A nanobody against the C-deglycosylation enzyme beta subunit

The target was the C-deglycosylation enzyme beta subunit from Alphaproteobacteria: MMDNKMICTEQFENVVEEGKAVGFSFLGRLPYYRGLGLSMVEDIQVSVDGEQIAREDVRFSVRGKTYTLDEMETVYDDRWNFGEKATIIALKEGGLTPGKHKIEFAVRMRVSYLPFVPTTKDTKELDLAA

The starting binder was this nanobody: EVQLVESGGGLVQPGGSLRLSCAASGRTDSIVLNGWFRQAPGKGRELVASIWVLSGVEYYPDSVEGRFTISRDNAKRMVYLQMNSLRAEDTAVYYCAAVVDLGDRKPSMYWGQGTQVTVSS

Modelled complex:
């Protein structure tokens, strides 16, 4: 049975490059009824504590490959598999302070057989370890 | 094939509530998404609620979020739309919809005939 949660509680971490926090990451699932081609991901929206992360600052990573959202639009030969956890990366100078943060996570899907753009959304409070 | 029949529409005052019902029959075990759409005179059909069958994840556009709630009763093959804090701009014909995926072709979308909701003082 598919879990109706998109935000996973494990592996909520700052992203560190050259000793500096450059953002944060969390694991996400797409609660779609099947796998979704990466090119069908129209948008990923991330907010932390009410602040929306710019589209150009969001990264998607699955099975060792990391993409910007613009790069994903042309990936026709790879998928977000059913139930697969992807790493969602949000660039934010200095990362997050330890403690509780409210994460909002939404995915818009480009699906030609529907007369609307399906969006799935989750909101969860995650605890960043010190 | 899936058949959908809406009920529960009517006339209501601003600030009032209505609950719409959608009875589904036929091959309902292949429904992957249920939705409610509305169409005001002179406008296109717009989504007002959807629910993915497996995950139970709901979606609402900003115009109705916090006021409308979609739900399912699988045992009764029913889909509901609870509409609270109704406004004149919610006046429309409301349609129940279902997306069916049989796995061997493109998913198909099925519609009910619609039920009128009128919000007027």
């Amino acid at each position: 049975m598919m879990d109706n949660k998109m935000i996973c509680t494990e592996q909520f971490e700052n992203v560190v490059e050259e000793g500096k926090a450059v953002g944060f990451s969390f694991l996400g699932r797409l609660p779609y009824y099947r796998g979704l081609g990466l090119s069908m991901v129209e948008d990923i929206q991330v907010s932390v504590d009410g602040e929306q992360i710019a589209r150009e600052d969001v990264r998607f990573s699955v099975r060792g490959k990391t993409y910007t959202l613009d790069e994903m639009e042309t990936v026709y030969d790879d998928r977000w598999n059913f139930g697969e956890k992807a790493t969602i990366i949000a660039l934010k100078e200095g990362g997050l302070t330890p403690g509780k943060h409210k994460i909002e996570f939404a995915v818009r899907m480009r699906v030609s057989y529907l007369p609307f753009v399906p969006t799935t959304k989750d909101t969860k409070e995650l605890d960043l370890a010190a | 094939e899936v058949q959908l029949v809406e009920s529960g529409g009517g006339l209501v005052q601003p600030g009032g509530s209505l609950r719409l019902s959608c009875a589904a029959s036929g091959r309902t075990d292949s429904i992957v998404l249920n939705g409610w759409f509305r169409q005001a005179p002179g406008k296109g059909r717009e989504l007002v609620a959807s629910i993915w069958v497996l995950s139970g994840v709901e979606y609402y556009p900003d115009s109705v979020e916090g006021r409308f709630t979609i739900s399912r009763d699988n045992a009764k093959r029913m889909v509901y739309l609870q509409m609270n804090s109704l406004r004149a701009e919610d006046t429309a014909v409301y349609y129940c919809a279902a997306v069916v995926d049989l796995g061997d072709r493109k998913p198909s979308m099925y519609w009910g005939q619609g039920t009128q909701v009128t919000v007027s003082s």

The site consisted mainly of two target loops, Leu30 to Arg34 and Tyr113 to Pro118, both rich in aromatic and other nonpolar side chains. At the first, binder Val32 and Trp52 lay against Tyr33, while binder Asp101 hydrogen-bonded to that tyrosine and formed a salt bridge with Arg34. CDR3 and several framework residues covered the second, and CDR2 reached target Asn4, Thr119 and Thr120.

Numbering is sequential along each chain and follows no antibody scheme. Every gain, loss or lack of effect described here, like every structure, was computed rather than measured.

The first candidate combined Val57Phe in CDR2 with Pro107Arg in CDR3, and its predicted effect was negative. Val57 had rested against target Asn4 and Thr120, and Pro107 against target Tyr113. The variant could not be placed reliably, so neither the bulky ring nor the new charge could be singled out. The starting sequence remained the working design.

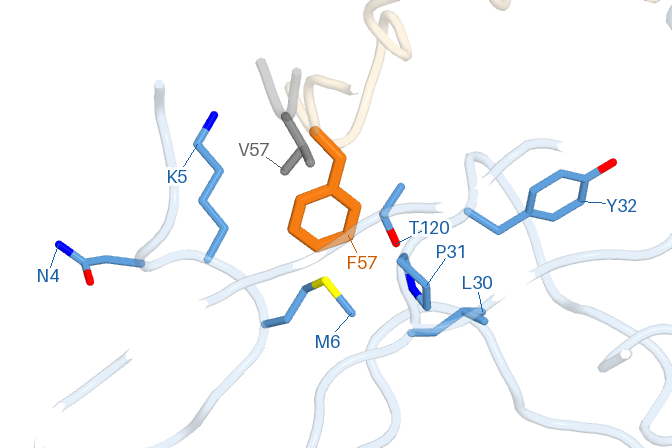
Val57Phe near target Asn4, Met6 and Thr120, with the old side chain gray, the new one orange and target residues blue. The close-ups each come from a single predicted structure, whose polar contacts are dashed; the description keeps to bonds found in a majority of the models.

Ser55Phe, in CDR2, left predicted binding about the same. The serine had only grazed the target's N-terminal residues and Pro31, whereas the ring lay against target Pro31 and Phe82, and neighboring binder Leu54 gained contact with target Tyr33 and Phe82. The added packing brought no evident benefit, and the change was dropped.

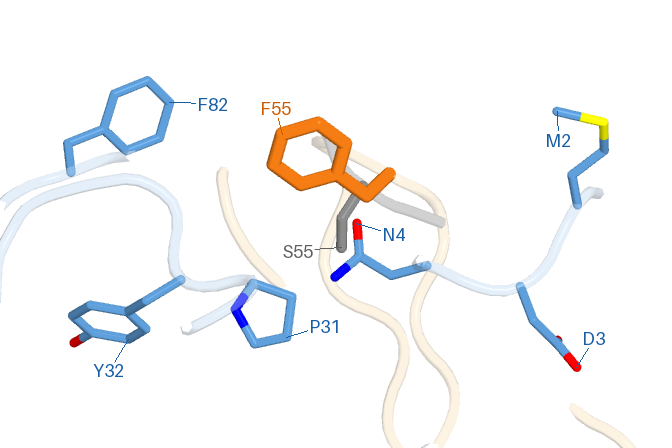
Ser55Phe beside target Asn4, Pro31 and Phe82.

With Val57Leu in CDR2 and Val99Trp in CDR3, the next candidate was expected to be a stronger binder. Leu57 kept target Thr120 and exchanged Asn4 for Lys5, Met6 and Pro31. Where Val99 had met only target Leu114, the tryptophan spread along Tyr113, Leu114, Pro115 and Phe116, a nonpolar stretch that plausibly suited a broad indole ring. Binder Leu33 also reached target Leu114, and binder Lys106 hydrogen-bonded to target Ser112. This candidate could not separate the two changes, and both entered the working design.

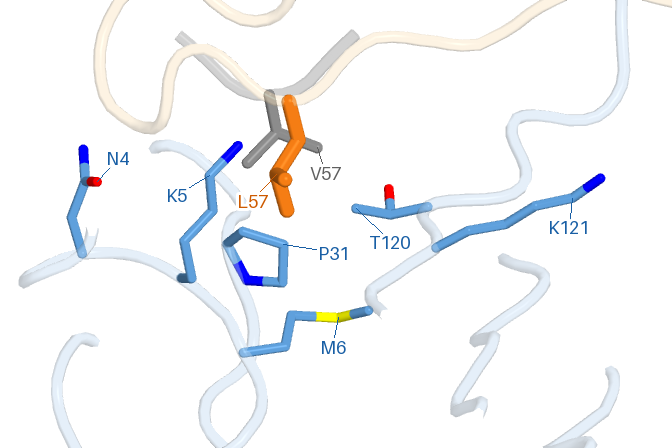
Val57Leu among target Lys5, Met6, Pro31 and Thr120.

Leu54Phe, in CDR2, had a large positive predicted effect. Old and new side chains both lay against target Phe82, so an aromatic pairing may have been the better fit. Elsewhere, binder Ser50 gained target Phe116 and binder Tyr59 gained Pro118, while target Pro115 lost binder Trp99 and Met109. These modest shifts did not fully explain so large a gain. Phe54 was carried forward.

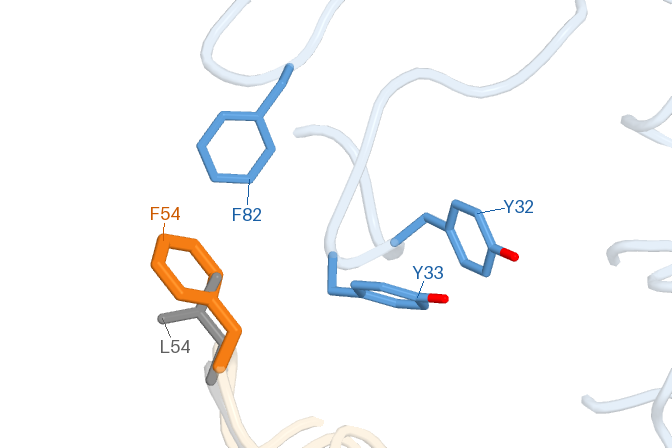
Leu54Phe with target Tyr32, Tyr33 and Phe82.

Next came Glu58Pro in CDR2 with Lys106Pro in CDR3, and the predicted effect was positive. Position 58 only skimmed the target before and after, and position 106 gave up what was by then a marginal contact with target Ser112. Binder Phe54, however, moved from target Phe82 onto Pro31, Tyr32 and Tyr33, while binder Leu57 let go of Lys5 and Pro31. Proline restricts the backbone, so either change may have acted through loop shape. Both were kept.

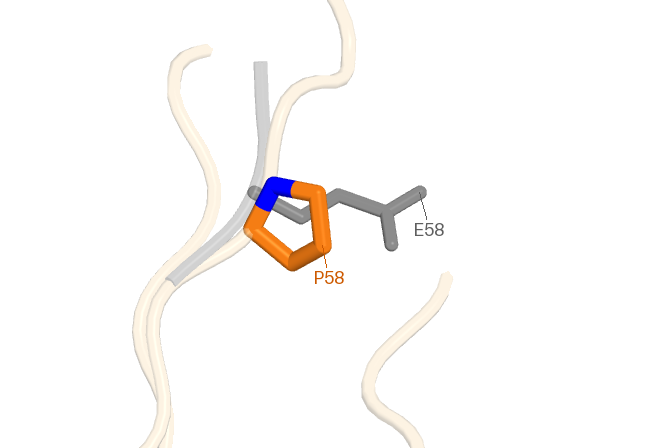
Glu58Pro, with no target residue near enough to be drawn.

The candidate carrying Leu33Phe in CDR1 was expected to be a much weaker binder. The leucine had touched target Leu114; the ring met Phe116 instead, and the nanobody shifted on the site. Binder Phe37, Ser50 and Trp52 lost their contacts with target Pro115, Phe116 and Leu114, respectively. The ring was probably too large for this space, and Leu33 stayed.

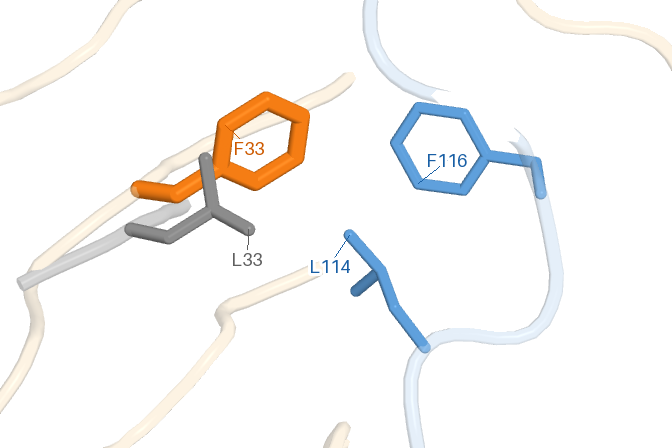
Binder Leu33Phe beside target Leu114 and Phe116.

For Tyr59Asp, in CDR2, the predicted effect was neutral. The tyrosine had lain across target Phe116, Pro118 and Thr119. Aspartate kept only Thr119 but hydrogen-bonded to its backbone, and binder Trp52 picked up target Met109 and Pro118. These gains may have offset the missing ring. The working design retained Tyr59.

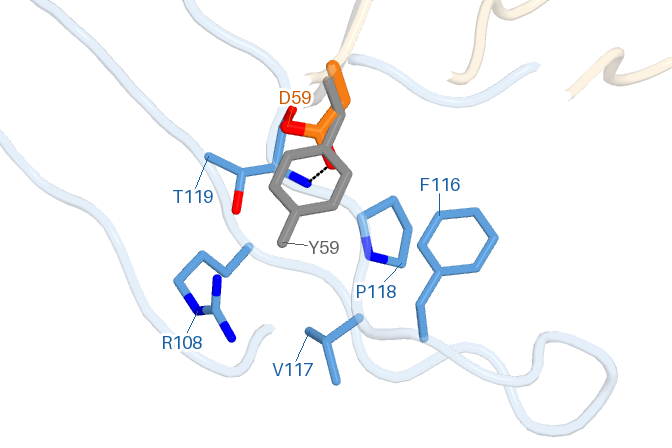
Tyr59Asp near target Phe116, Pro118 and Thr119.

Pairing Leu33Asn in CDR1 with Pro107Phe in CDR3 gave a strongly negative predicted effect. The original residues had contacted target Leu114 and Tyr113, respectively, and no dependable arrangement emerged for the variant. A polar amide beside a leucine could have been costly, as could a large ring in place of proline, but the cause remained unresolved. Neither was adopted.

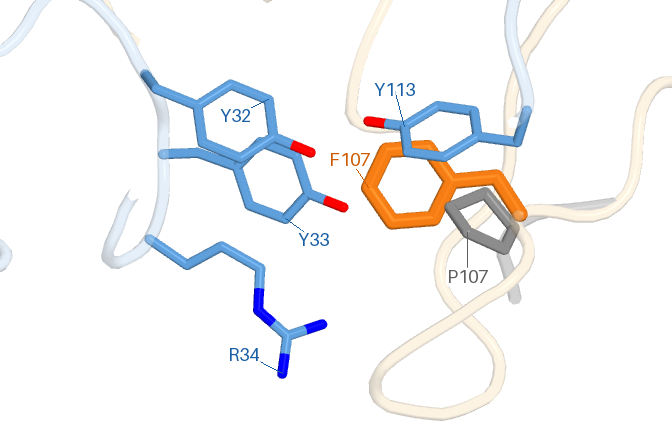
Pro107Phe, with the variant laid onto the earlier design's pose, near target Tyr33, Arg34 and Tyr113.

Val32Lys in CDR1 together with Phe54Leu in CDR2 was expected to make a much weaker binder. Lys32 still touched target Tyr33, as the valine had. Leu54 kept that tyrosine but traded target Pro31 and Tyr32 for Phe82, and target Leu114 lost binder Leu33 and Trp52. The result agreed with the earlier benefit of Phe54, although the lysine may have contributed. The pair was discarded.

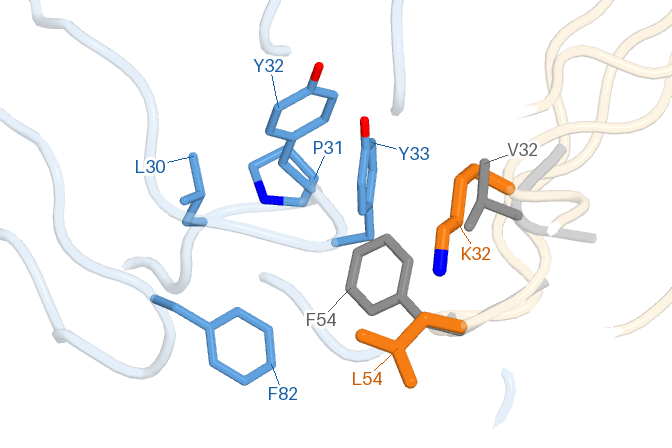
Phe54Leu and Val32Lys with target Pro31, Tyr32, Tyr33 and Phe82.

The predicted effect of Phe54Arg with Tyr59Lys, both in CDR2, was strongly negative. Phe54 had covered target Pro31 to Tyr33, and Tyr59 the patch around target Pro118. Flexible, charged side chains presumably suited these largely nonpolar surfaces poorly, perhaps chiefly at position 54, since 59 had accepted aspartate, but the modelled complex was too uncertain to show it. Both rings stayed.

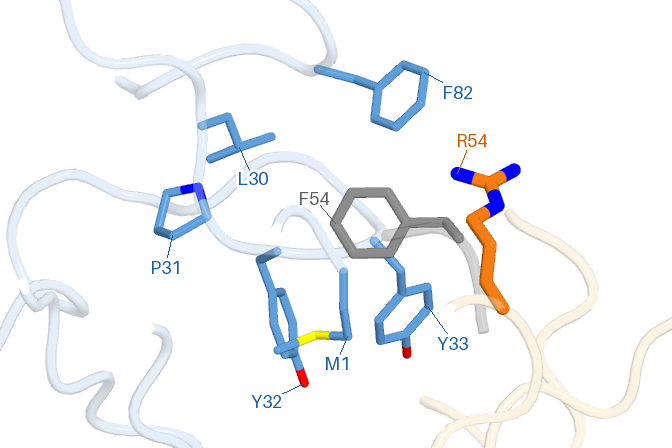
Phe54Arg near target Pro31, Tyr32, Tyr33 and Phe82.

Val32Thr, in CDR1, made no appreciable difference to predicted binding. Threonine has nearly the shape of valine and likewise leaned on target Tyr33, while binder Leu57 regained target Lys5. A hydroxyl seemed tolerable here, but the working design kept valine.

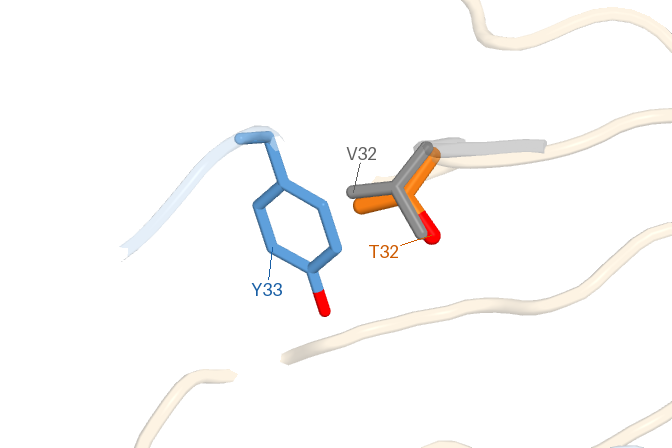
Binder Val32Thr beside target Tyr33.

A candidate with Phe54Val in CDR2 and Trp99Ile in CDR3 was expected to be a far weaker binder. Val54 fell away from target Pro31 to Tyr33 and only brushed Asn4 and Phe82. Ile99 held target Leu114 but lost Tyr113 and Phe116. The smaller side chains apparently could not span these loops, though their shares of the loss were unknown. Both were rejected.

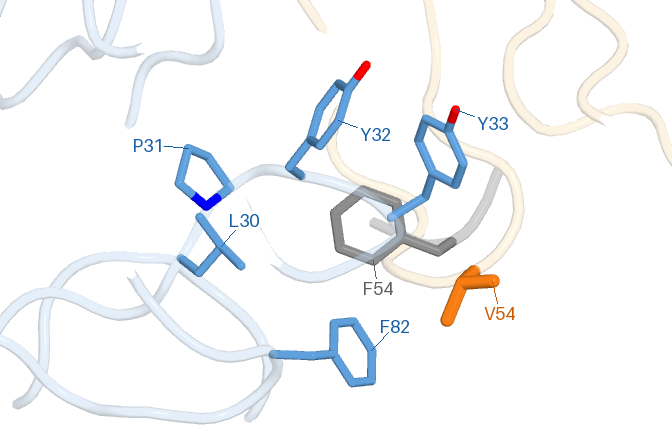
Phe54Val with target Pro31, Tyr32, Tyr33 and Phe82.

Then came Trp52Met with Tyr59Phe, both in CDR2, and the predicted effect was strongly negative. Trp52 had bridged the target loops, touching Tyr32, Tyr33 and Leu114, while Tyr59 lay along target Phe116, Pro118 and Thr119. The variant had no trustworthy placement. Since position 59 had tolerated aspartate, loss of the indole was the likelier cause, though it was not tested alone. Neither change was kept.

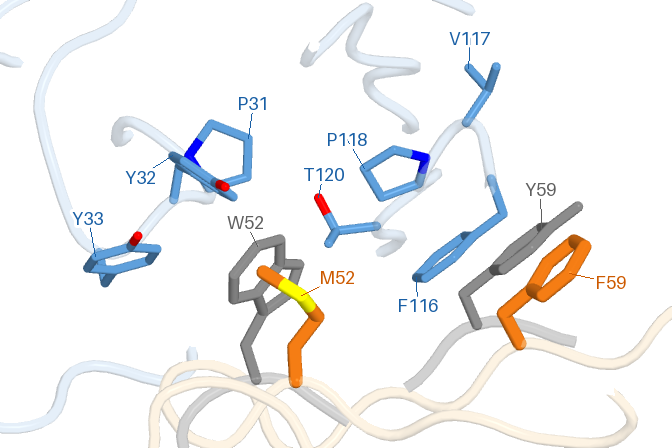
Trp52Met and Tyr59Phe near target Tyr32, Tyr33, Phe116 and Pro118.

Trp99Val alone restored the starting CDR3 residue, with a large negative predicted effect. Valine scarcely reached target Leu114 and missed Tyr113 and Phe116, all of which the indole had covered. Binder Ser50, Trp52 and Phe54 also lost target Phe116, Leu114 and Pro31, respectively. This isolated the value of Trp99, which stayed, and suggested that it also helped seat CDR2.

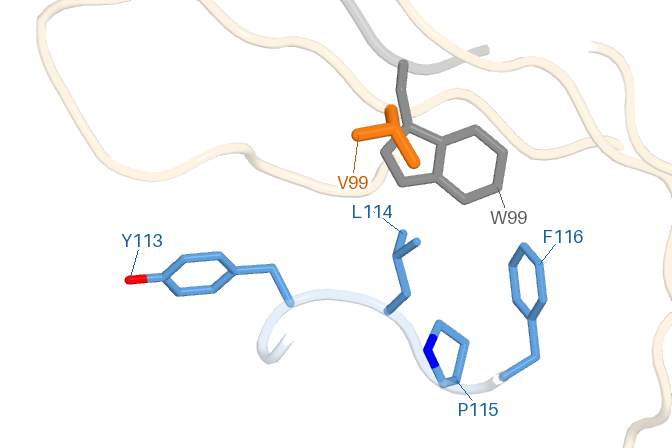
Trp99Val beside target Tyr113, Leu114, Pro115 and Phe116.

Leu57Thr in CDR2 with Asp101Met in CDR3 gave a candidate expected to be a much weaker binder. Leu57 had contacted target Met6 and Thr120, and Asp101 had made the polar links to target Tyr33 and Arg34. Methionine could not reproduce the salt bridge and threonine offered less nonpolar surface, but without a reliable structure either explanation remained an inference. The working design was unchanged.

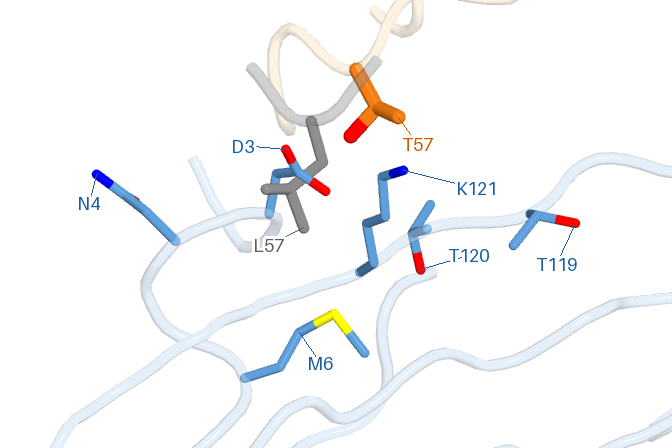
Leu57Thr near target Asn4, Met6 and Thr120.

The best design overall carried Leu54Phe, Val57Leu, Glu58Pro, Val99Trp and Lys106Pro. Its interface was modelled with confidence, and it was expected to be a far stronger binder than the start. Its sequence was: EVQLVESGGGLVQPGGSLRLSCAASGRTDSIVLNGWFRQAPGKGRELVASIWVFSGLPYYPDSVEGRFTISRDNAKRMVYLQMNSLRAEDTAVYYCAAWVDLGDRPPSMYWGQGTQVTVSS

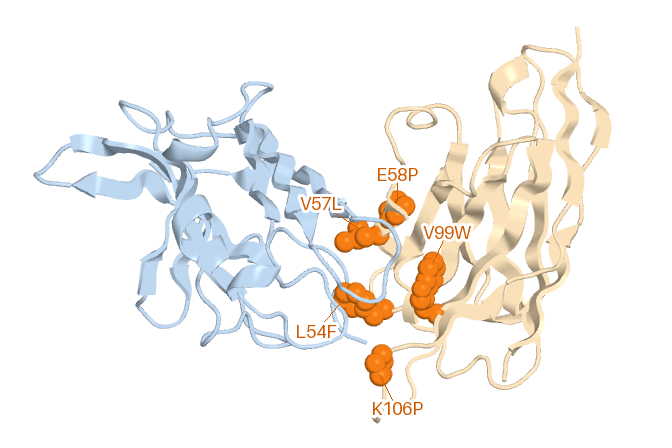
The final complex, with the target pale blue, the binder pale orange and side chains that differ from the start as orange spheres.

Against this target, the predictions favored large aromatic side chains on both loops. The clearest cases were binder Trp99, against target Tyr113, Leu114 and Phe116, and binder Phe54, against target Pro31, Tyr32 and Tyr33. Support for the binder's bridging Trp52, aliphatic Leu57, acidic Asp101 and prolines at 58, 106 and 107 came only from paired changes. Binder position 32 accepted threonine and position 59 aspartate, while a ring at 55 added nothing. The predictions argued against shrinking Trp99 or enlarging binder Leu33 to phenylalanine and, less directly, against putting a smaller or charged side chain in place of Phe54.